Researcher: How does a nanobody grip a surface where charged loops lie beside strands bearing small hydrophobic side chains? The target is bacterial large ribosomal subunit protein bL9.

Target: MKVILQEPVDRLGNVGDLVSVANGYARNYLIPTGLAIEANEGNVKYQKHHQRVLEKKRLRLQAKGEELKARIESISLDFERKVGEKGKLFGSVTNKDIADALLEKGIEVDRRKIDVPEPIKAVGSYVAVVAIQPGIAAEITVQVAGDQESQALLAEQEAAESESVPVEEAVAEVEDESPAEAVDEQEL

Starting nanobody: QVQLVESGGGLVQAGGSLRLSCAASGSTISDSTNGWYRQAPGKQRELVATIISGDYTYYADSVKGRFTISRDNAKNTVYLQMNSLKPEDTAVYYCRHSDNDGDDNVQYWGQGTQVTVSS

This is the structural model for those sequences.
């Protein structure tokens, strides 16, 4: 007996396959449970239409996934954090932080579908990966900067480094016009 | 408490294959993020492959099509099948495990296994 599968059936086939099976197996199991329909002229025409509908739906879902990928990949997430020496964070930017930032932009993603390949523990630019669906993932840019207070402290430290040579040792003994160029050495 | 033990590294000729294993204890690998990273001498550690919750996988471009990450939840083990190996694949390979449900993104690393690909 020939049947058209309506669901994947282990060791038998996939949705839409025309397969030959024992009559008892078809009439007592596959057909009553909705796993298959009898392959007659009317059902073959119905199945061809149904396959086209499923394929169209699959293509539509794939297109929606690619659109979401493009939308996410156009976003740059900006984080401001308190930072210490050389721009190191006192914590990190985690997948939870990224999920929350995406939600603020109207994109809801389970944080377990977000991976941060390189731990974000310093200021800089990073990439996170967002799993959208099988075969479709987005890479999102994550920018991390120091907050206003930390930026001021870093600028002050950089200015201090450029003025590291003690001019007082040269100036205090002689009041002539010594070169004002300082060596970048500051004793802390 | 959580331990990751890599195995399966070694010396292989270019074009050959190896299968790395990462056996986890003290934590369950199902519904977590697990991955492989590598570090060549004098270089930074780089991503090789990751498997995310729901068995979604992603790879570095340099290994895509040659390497396959998988996991066996019953054995609590993550695998990296490495095919068509090249000398530039020579590195110490590290297993990574992360519980992405936590707020602090706690991560665990193995001790590493050496892979050497001769020309």
């Amino acid at each position: 007996m020939k049947v058209i599968l309506q669901e994947p059936v282990d060791r038998l086939g996939n949705v839409g396959d025309l397969v030959s099976v024992a009559n008892g197996y078809a009439r007592n199991y596959l057909i009553p449970t909705g796993l298959a329909i009898e392959a007659n002229e009317g059902n073959v025409k119905y199945q061809k239409h149904h396959q086209r509908v499923l394929e169209k739906k699959r293509l539509r879902l794939q297109a929606k996934g690619e659109e979401l990928k493009a939308r996410i990949e156009s976003i740059s997430l900006d984080f401001e954090r308190k930072v210490g020496e050389k721009g190191k964070l006192f914590g990190s930017v985690t997948n939870k932080d990224i999920a929350d930032a995406l939600l603020e932009k109207g994109i809801e993603v389970d944080r377990r579908k977000i991976d941060v390949p390189e731990p974000i523990k310093a200021v800089g630019s990073y990439v996170a990966v967002v799993a959208i669906q099988p075969g479709i993932a987005a890479e999102i840019t994550v920018q991390v900067a120091g907050d206003q207070e930390s930026q001021a402290l870093l600028a002050e430290q950089e200015a201090a480094e450029s003025e590291s040579v003690p001019v007082e040792e040269a100036v205090a003994e002689v009041e002539d016009e010594s070169p004002a160029e300082a060596v970048d050495e500051q004793e802390l | 408490q959580v331990q990751l033990v890599e195995s399966g590294g070694g010396l292989v000729q270019a074009g050959g294959s190896l299968r790395l294993s990462c056996a986890a204890s003290g934590s369950t690998i199902s519904d977590s993020t697990n991955g492989w990273y590598r570090q060549a001498p004098g270089k930074q550690r780089e991503l090789v492959a990751t498997i995310i919750s729901g068995d979604y996988t992603y790879y570095a471009d340099s290994v895509k099509g040659r390497f396959t990450i998988s996991r066996d939840n019953a054995k609590n083990t993550v695998y990296l099948q490495m095919n068509s190996l090249k000398p530039e694949d020579t590195a110490v390979y590290y297993c990574r495990h992360s519980d992405n449900d936590g707020d602090d993104n706690v991560q665990y690393w193995g001790q590493g296994t050496q892979v050497t690909v001769s020309s």

Modeller: It must offset the cost of taking charges out of water while fitting the nonpolar surface. All structures and outcomes here are computed predictions and may not reflect real binding. Numbering is sequential along each chain, with no antibody scheme.

Researcher: With Thr33Tyr in CDR1 and Ser53Val in CDR2, does the nanobody hold on as well as before?

Modeller: Yes, about as well, by prediction. Tyr33 keeps threonine's contact with target Asp115 and adds hydrogen bonds to Asn95 and the Arg112 backbone. Val53 rests against target Arg112, but the backbone hydrogen bond to Lys113 goes. Gains and losses may cancel, and the starting sequence remains the working design.

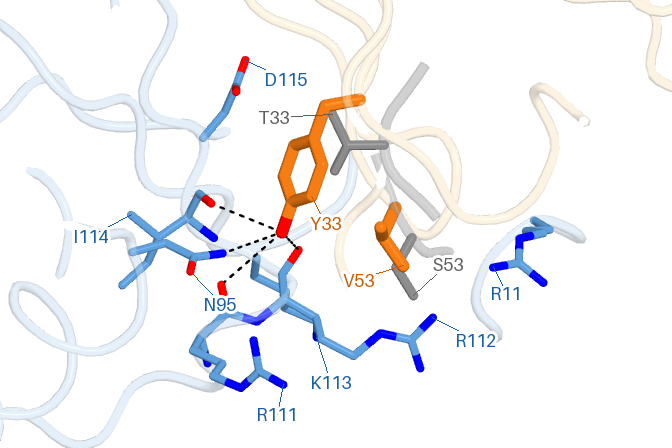
Thr33Tyr and Ser53Val near target Asn95, Arg112, Lys113 and Asp115, with old side chains gray, new ones orange and target residues blue. Each close-up shows one of several predicted models, with close polar atoms joined by dashes; the text follows the consensus of the predictions, so the two can differ.

Researcher: Is Tyr58Glu, in CDR2, expected to increase affinity?

Modeller: No, little difference is expected, so it is not kept. Tyrosine hydrogen-bonds to target Asp115 and touches Val129, while glutamate finds no lasting partner. New contacts from binder Tyr56 and Arg96 may compensate.

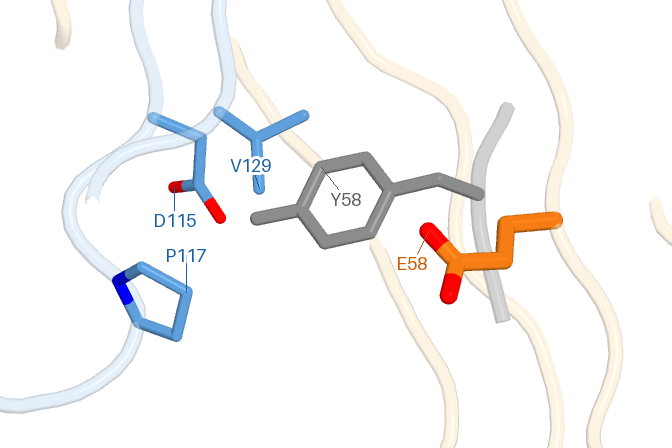
Tyr58Glu with target Asp115, Pro117 and Val129.

Researcher: Describe binding with Gly54Ser in CDR2 and Asp101Arg in CDR3.

Modeller: It is predicted to be far weaker, and both are discarded. Gly54 only grazed target Lys113, but Asp101 formed a salt bridge with Arg112 and a backbone hydrogen bond to Arg111. The variant has no reliable placement. Repulsion between arginines is plausible, though losing glycine's flexibility could also matter.

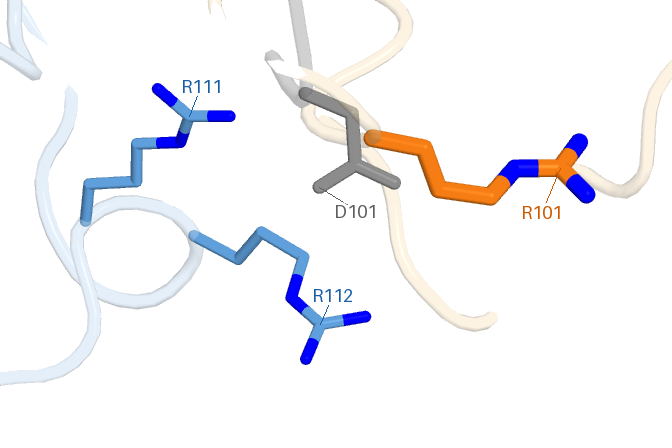
Asp101Arg with target Arg111 and Arg112.

Researcher: Does it hold on as well with Ser53Asn and Tyr56Phe, both in CDR2?

Modeller: Yes, the modelled grip is similar, and the working design stands. Asn53 trades the backbone bond to target Lys113 for contact with Arg112. Phe56 covers target Ala131, Gln133 and Pro134 as tyrosine did, suggesting the hydroxyl is dispensable here.

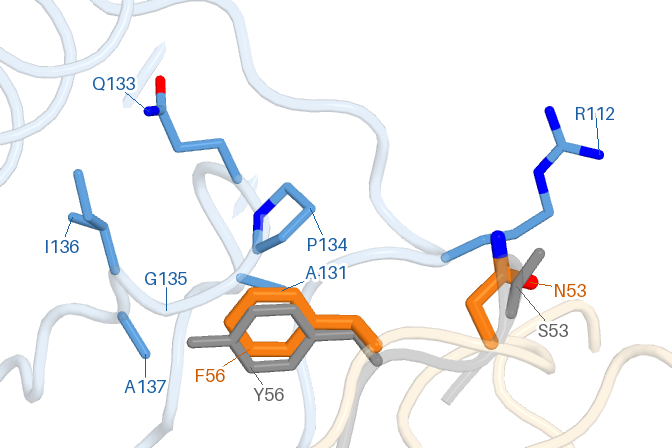
Ser53Asn and Tyr56Phe with target Arg112, Ala131, Gln133 and Pro134.

Researcher: Should Thr28Ser in CDR1, together with Ser53Phe, increase affinity?

Modeller: Yes, an increase is expected, and both enter the working design. Neither residue at binder position 28 makes lasting contact. Phe53 gives up the backbone bond to lie against target Arg112 and Lys113, whose long hydrocarbon stems suit a nonpolar partner. Binder Tyr56 also gains a hydrogen bond to Lys113. The ring is the likelier contributor, but this step does not isolate it.

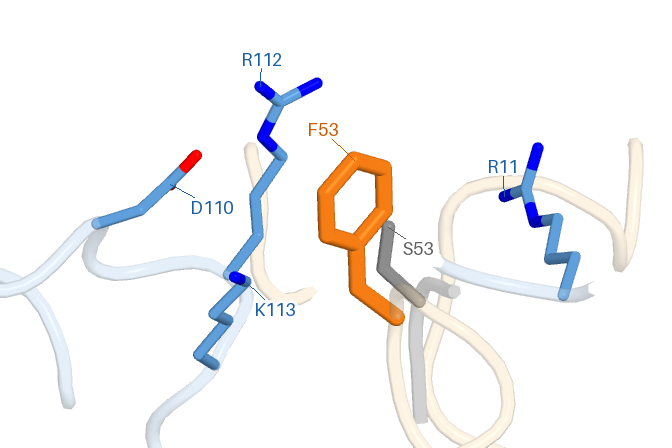
Ser53Phe with target Arg112 and Lys113.

Researcher: How does Tyr56Thr compare with that working design?

Modeller: It is predicted to bind more tightly and is carried forward. Tyrosine hydrogen-bonded to target Asp10 and Lys113 and reached Pro134. Threonine loses those contacts, stays against Ala131 and hydrogen-bonds to the Gln133 backbone. Binder Ile52 now meets target Val129, and binder Tyr58 bonds to Glu139, so the smaller residue may let CDR2 settle against the strands.

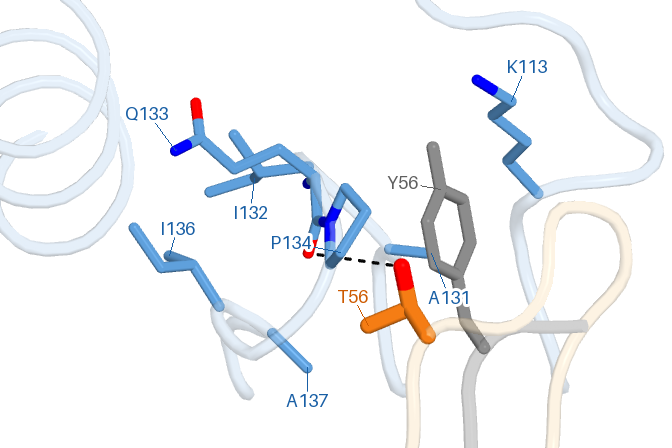
Tyr56Thr with target Lys113, Ala131, Gln133 and Pro134.

Researcher: Does the Thr33Leu variant hold on as well?

Modeller: No, it is predicted to hold less well, so threonine stays. Both side chains touch target Asp115, and the contacts do not explain the loss.

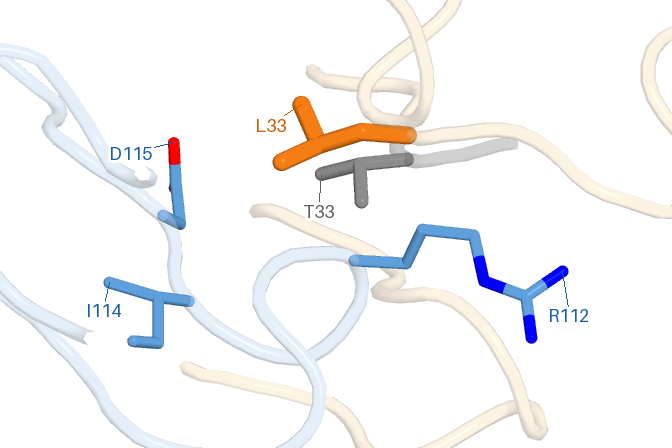
Thr33Leu with target Arg112, Ile114 and Asp115.

Researcher: Are Phe53Asp and Tyr58Phe expected to increase affinity?

Modeller: No, a decrease is expected, and neither is kept. Asp53 still touches target Arg112 and Lys113 and adds salt bridges with Arg11 and Lys113. Phe58 keeps its packing but cannot hydrogen-bond to target Glu139, and binder Asp101 loses a salt bridge with Arg111. Exposed ion pairs compete with water, so the new ones may not repay these losses.

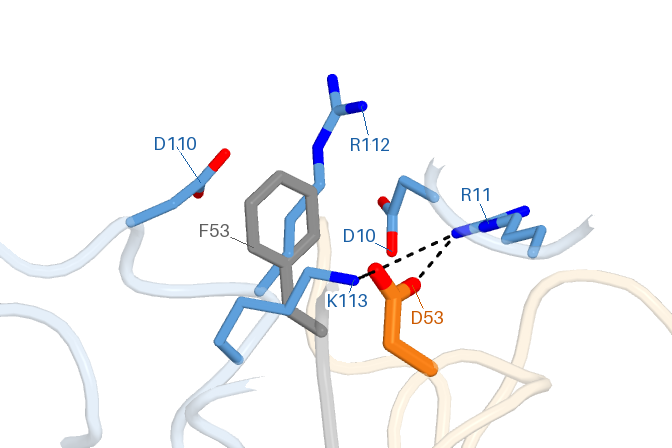
Phe53Asp with target Arg11, Arg112 and Lys113.

Researcher: Describe binding when Tyr58Phe is paired with Ile52Ala, also in CDR2.

Modeller: It is computed to be weaker, so the working design stands. Isoleucine nestled among target Lys113, Asp115, Val129 and Ala131, whereas alanine scarcely reaches Ala131. Phe58 retains only target Ala137, losing Val129 and Glu139. Poorer packing across the strands is a likely cause, though either change could be responsible.

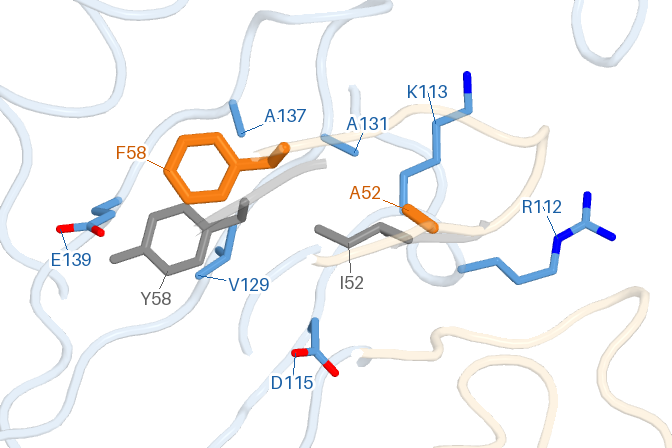
Ile52Ala and Tyr58Phe with target Val129, Ala131, Ala137 and Glu139.

Researcher: Does the grip hold with Thr56Gly and, in CDR3, Gly102Pro?

Modeller: No, it is predicted to be much poorer, and both are dropped. Thr56 engaged target Ala131 and Gln133, while Gly102 just brushed Arg111. No dependable arrangement emerges afterwards. Glycine removes a useful side chain and proline restricts the backbone, so either might unsettle its loop.

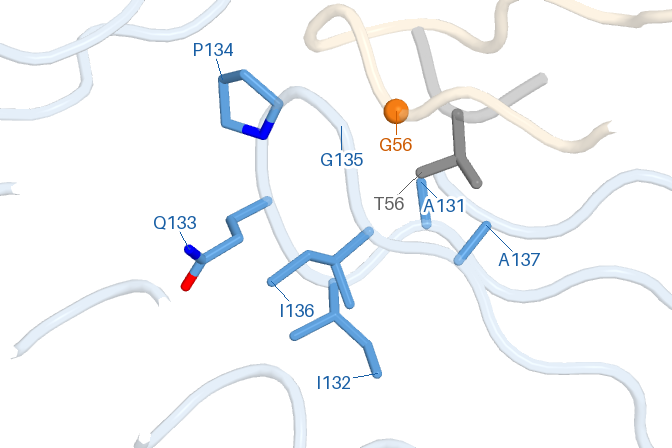
Thr56Gly with target Ala131, Gln133 and Pro134.

Researcher: Should Asn100His and Asn105Asp, both in CDR3, increase affinity?

Modeller: Yes, an increase is expected, and both join the working design. His100 stays against target Arg112, exchanging asparagine's hydrogen bonds to Asn95 and Ile114 for a backbone bond to Arg111. Asn105 hardly touched the target, but Asp105 hydrogen-bonds to Asn95 and forms a salt bridge with Arg111. Binder Gly102 also bonds to Arg111 as binder Asp101 lets go. The loop seems to find a better arrangement around that arginine, with credit belonging to the pair.

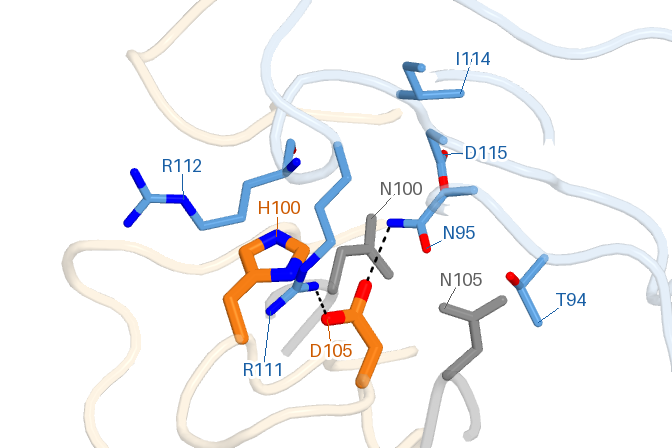
Asn100His and Asn105Asp with target Asn95, Arg111, Arg112 and Ile114.

Researcher: How does binding compare with Phe53Leu and, in CDR3, Asp103Glu?

Modeller: It is predicted to be about the same, so neither is adopted. Leu53 keeps target Arg112 but loses Lys113. Glu103 makes a backbone hydrogen bond to target Arg111, which aspartate only skimmed. These effects may balance.

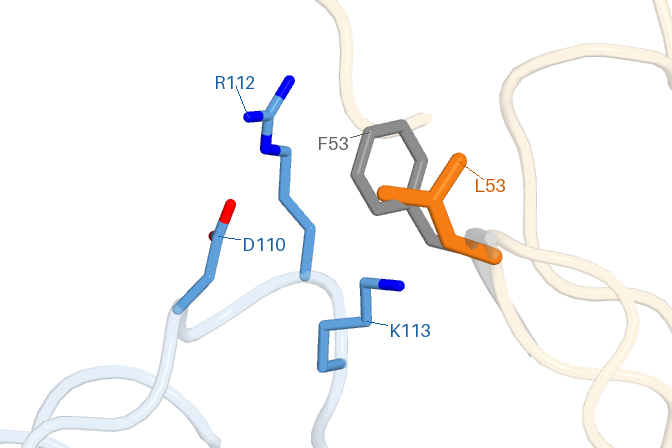
Phe53Leu with target Arg112 and Lys113.

Researcher: Does it hold on as well with Tyr58Val and, in CDR3, Gln107Asp?

Modeller: No, the modelled hold is far weaker, and both are set aside. Valine barely reaches target Val129 and Ala137 and loses Glu139. Asp107 grazes target Pro119, where glutamine had no stable contact. Binder Thr50 also loses its bond to target Asp115, and binder Asp105 its salt bridge, so the disturbance appears to span both loops.

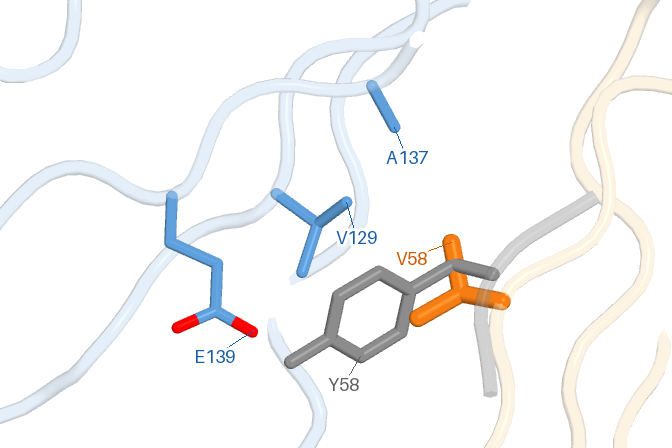
Tyr58Val with target Val129, Ala137 and Glu139.

Researcher: Are His100Tyr and Asp105Tyr expected to increase affinity?

Modeller: No, a decrease is expected, and the working design stands. Tyr100 lies against target Arg111 and Arg112, and Tyr105 against Asn95, but the former hydrogen bonds and salt bridge at these positions vanish. Binder Asp103 picks up a salt bridge with Arg111, apparently too little to compensate.

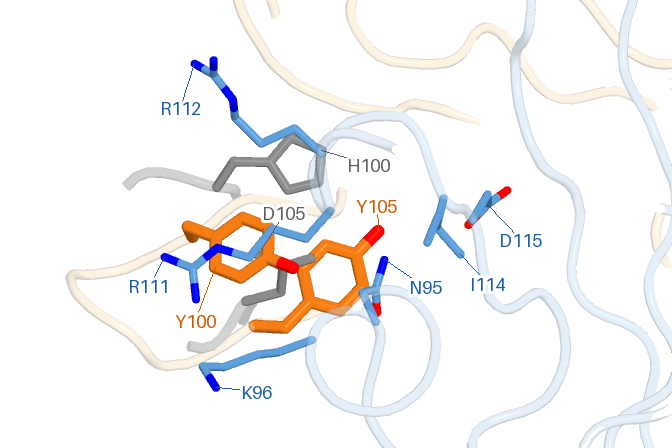
His100Tyr and Asp105Tyr with target Asn95, Arg111 and Arg112, the old binder laid onto the new pose.

Researcher: Describe binding with Phe53Tyr and Tyr58Asn.

Modeller: It is predicted to be far weaker, and neither is kept. Tyr53 adds a hydrogen bond to target Arg112 but leaves Lys113. Asn58 keeps only target Val129, losing Ala137 and Glu139. Binder Thr50 and Thr56 lose their hydrogen bonds too, suggesting CDR2 sits less well. Position 58 tolerated glutamate in the starting design, so any need for tyrosine may depend on the later arrangement.

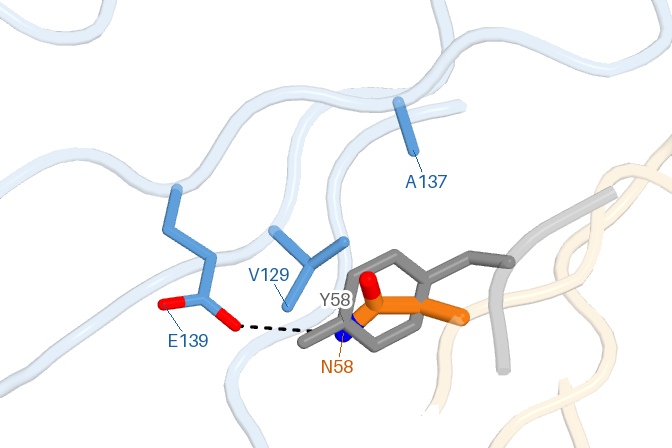
Tyr58Asn with target Val129, Ala137 and Glu139.

Researcher: Which design is best overall?

Modeller: The one carrying Thr28Ser, Ser53Phe, Tyr56Thr, Asn100His and Asn105Asp. It is predicted to bind far better than the start, with a confidently modelled interface.

Final nanobody: QVQLVESGGGLVQAGGSLRLSCAASGSSISDSTNGWYRQAPGKQRELVATIIFGDTTYYADSVKGRFTISRDNAKNTVYLQMNSLKPEDTAVYYCRHSDHDGDDDVQYWGQGTQVTVSS

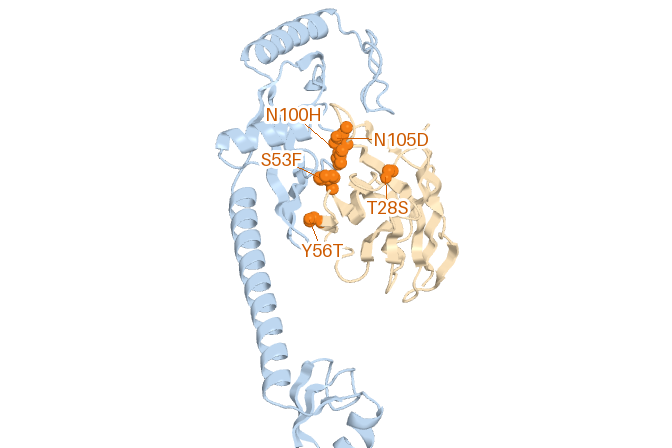
The whole final complex, with the target pale blue, the binder pale orange and side chains that differ from the start as orange spheres.

Researcher: What does this target want from a binder?

Modeller: Along the target's strands, the predictions favor a bulky hydrophobe at binder position 52, threonine at 56 to bond with the Gln133 backbone, and tyrosine at 58 to span Val129, Ala137 and Glu139. Binder Thr33, Thr50 and Arg96 surround target Asp115, while framework Tyr37 and Leu47 cover Pro117.

At the basic loop, they favor a sizeable nonpolar side chain at binder position 53, against target Arg112 and Lys113, and His100 with Asp105 around Arg111. They disfavor leucine at 33. With less certainty, because the changes came in pairs, they also disfavor shrinking 52 or 58, glycine at 56, aspartate at 53, arginine at 101, proline at 102, and tyrosines at 100 and 105.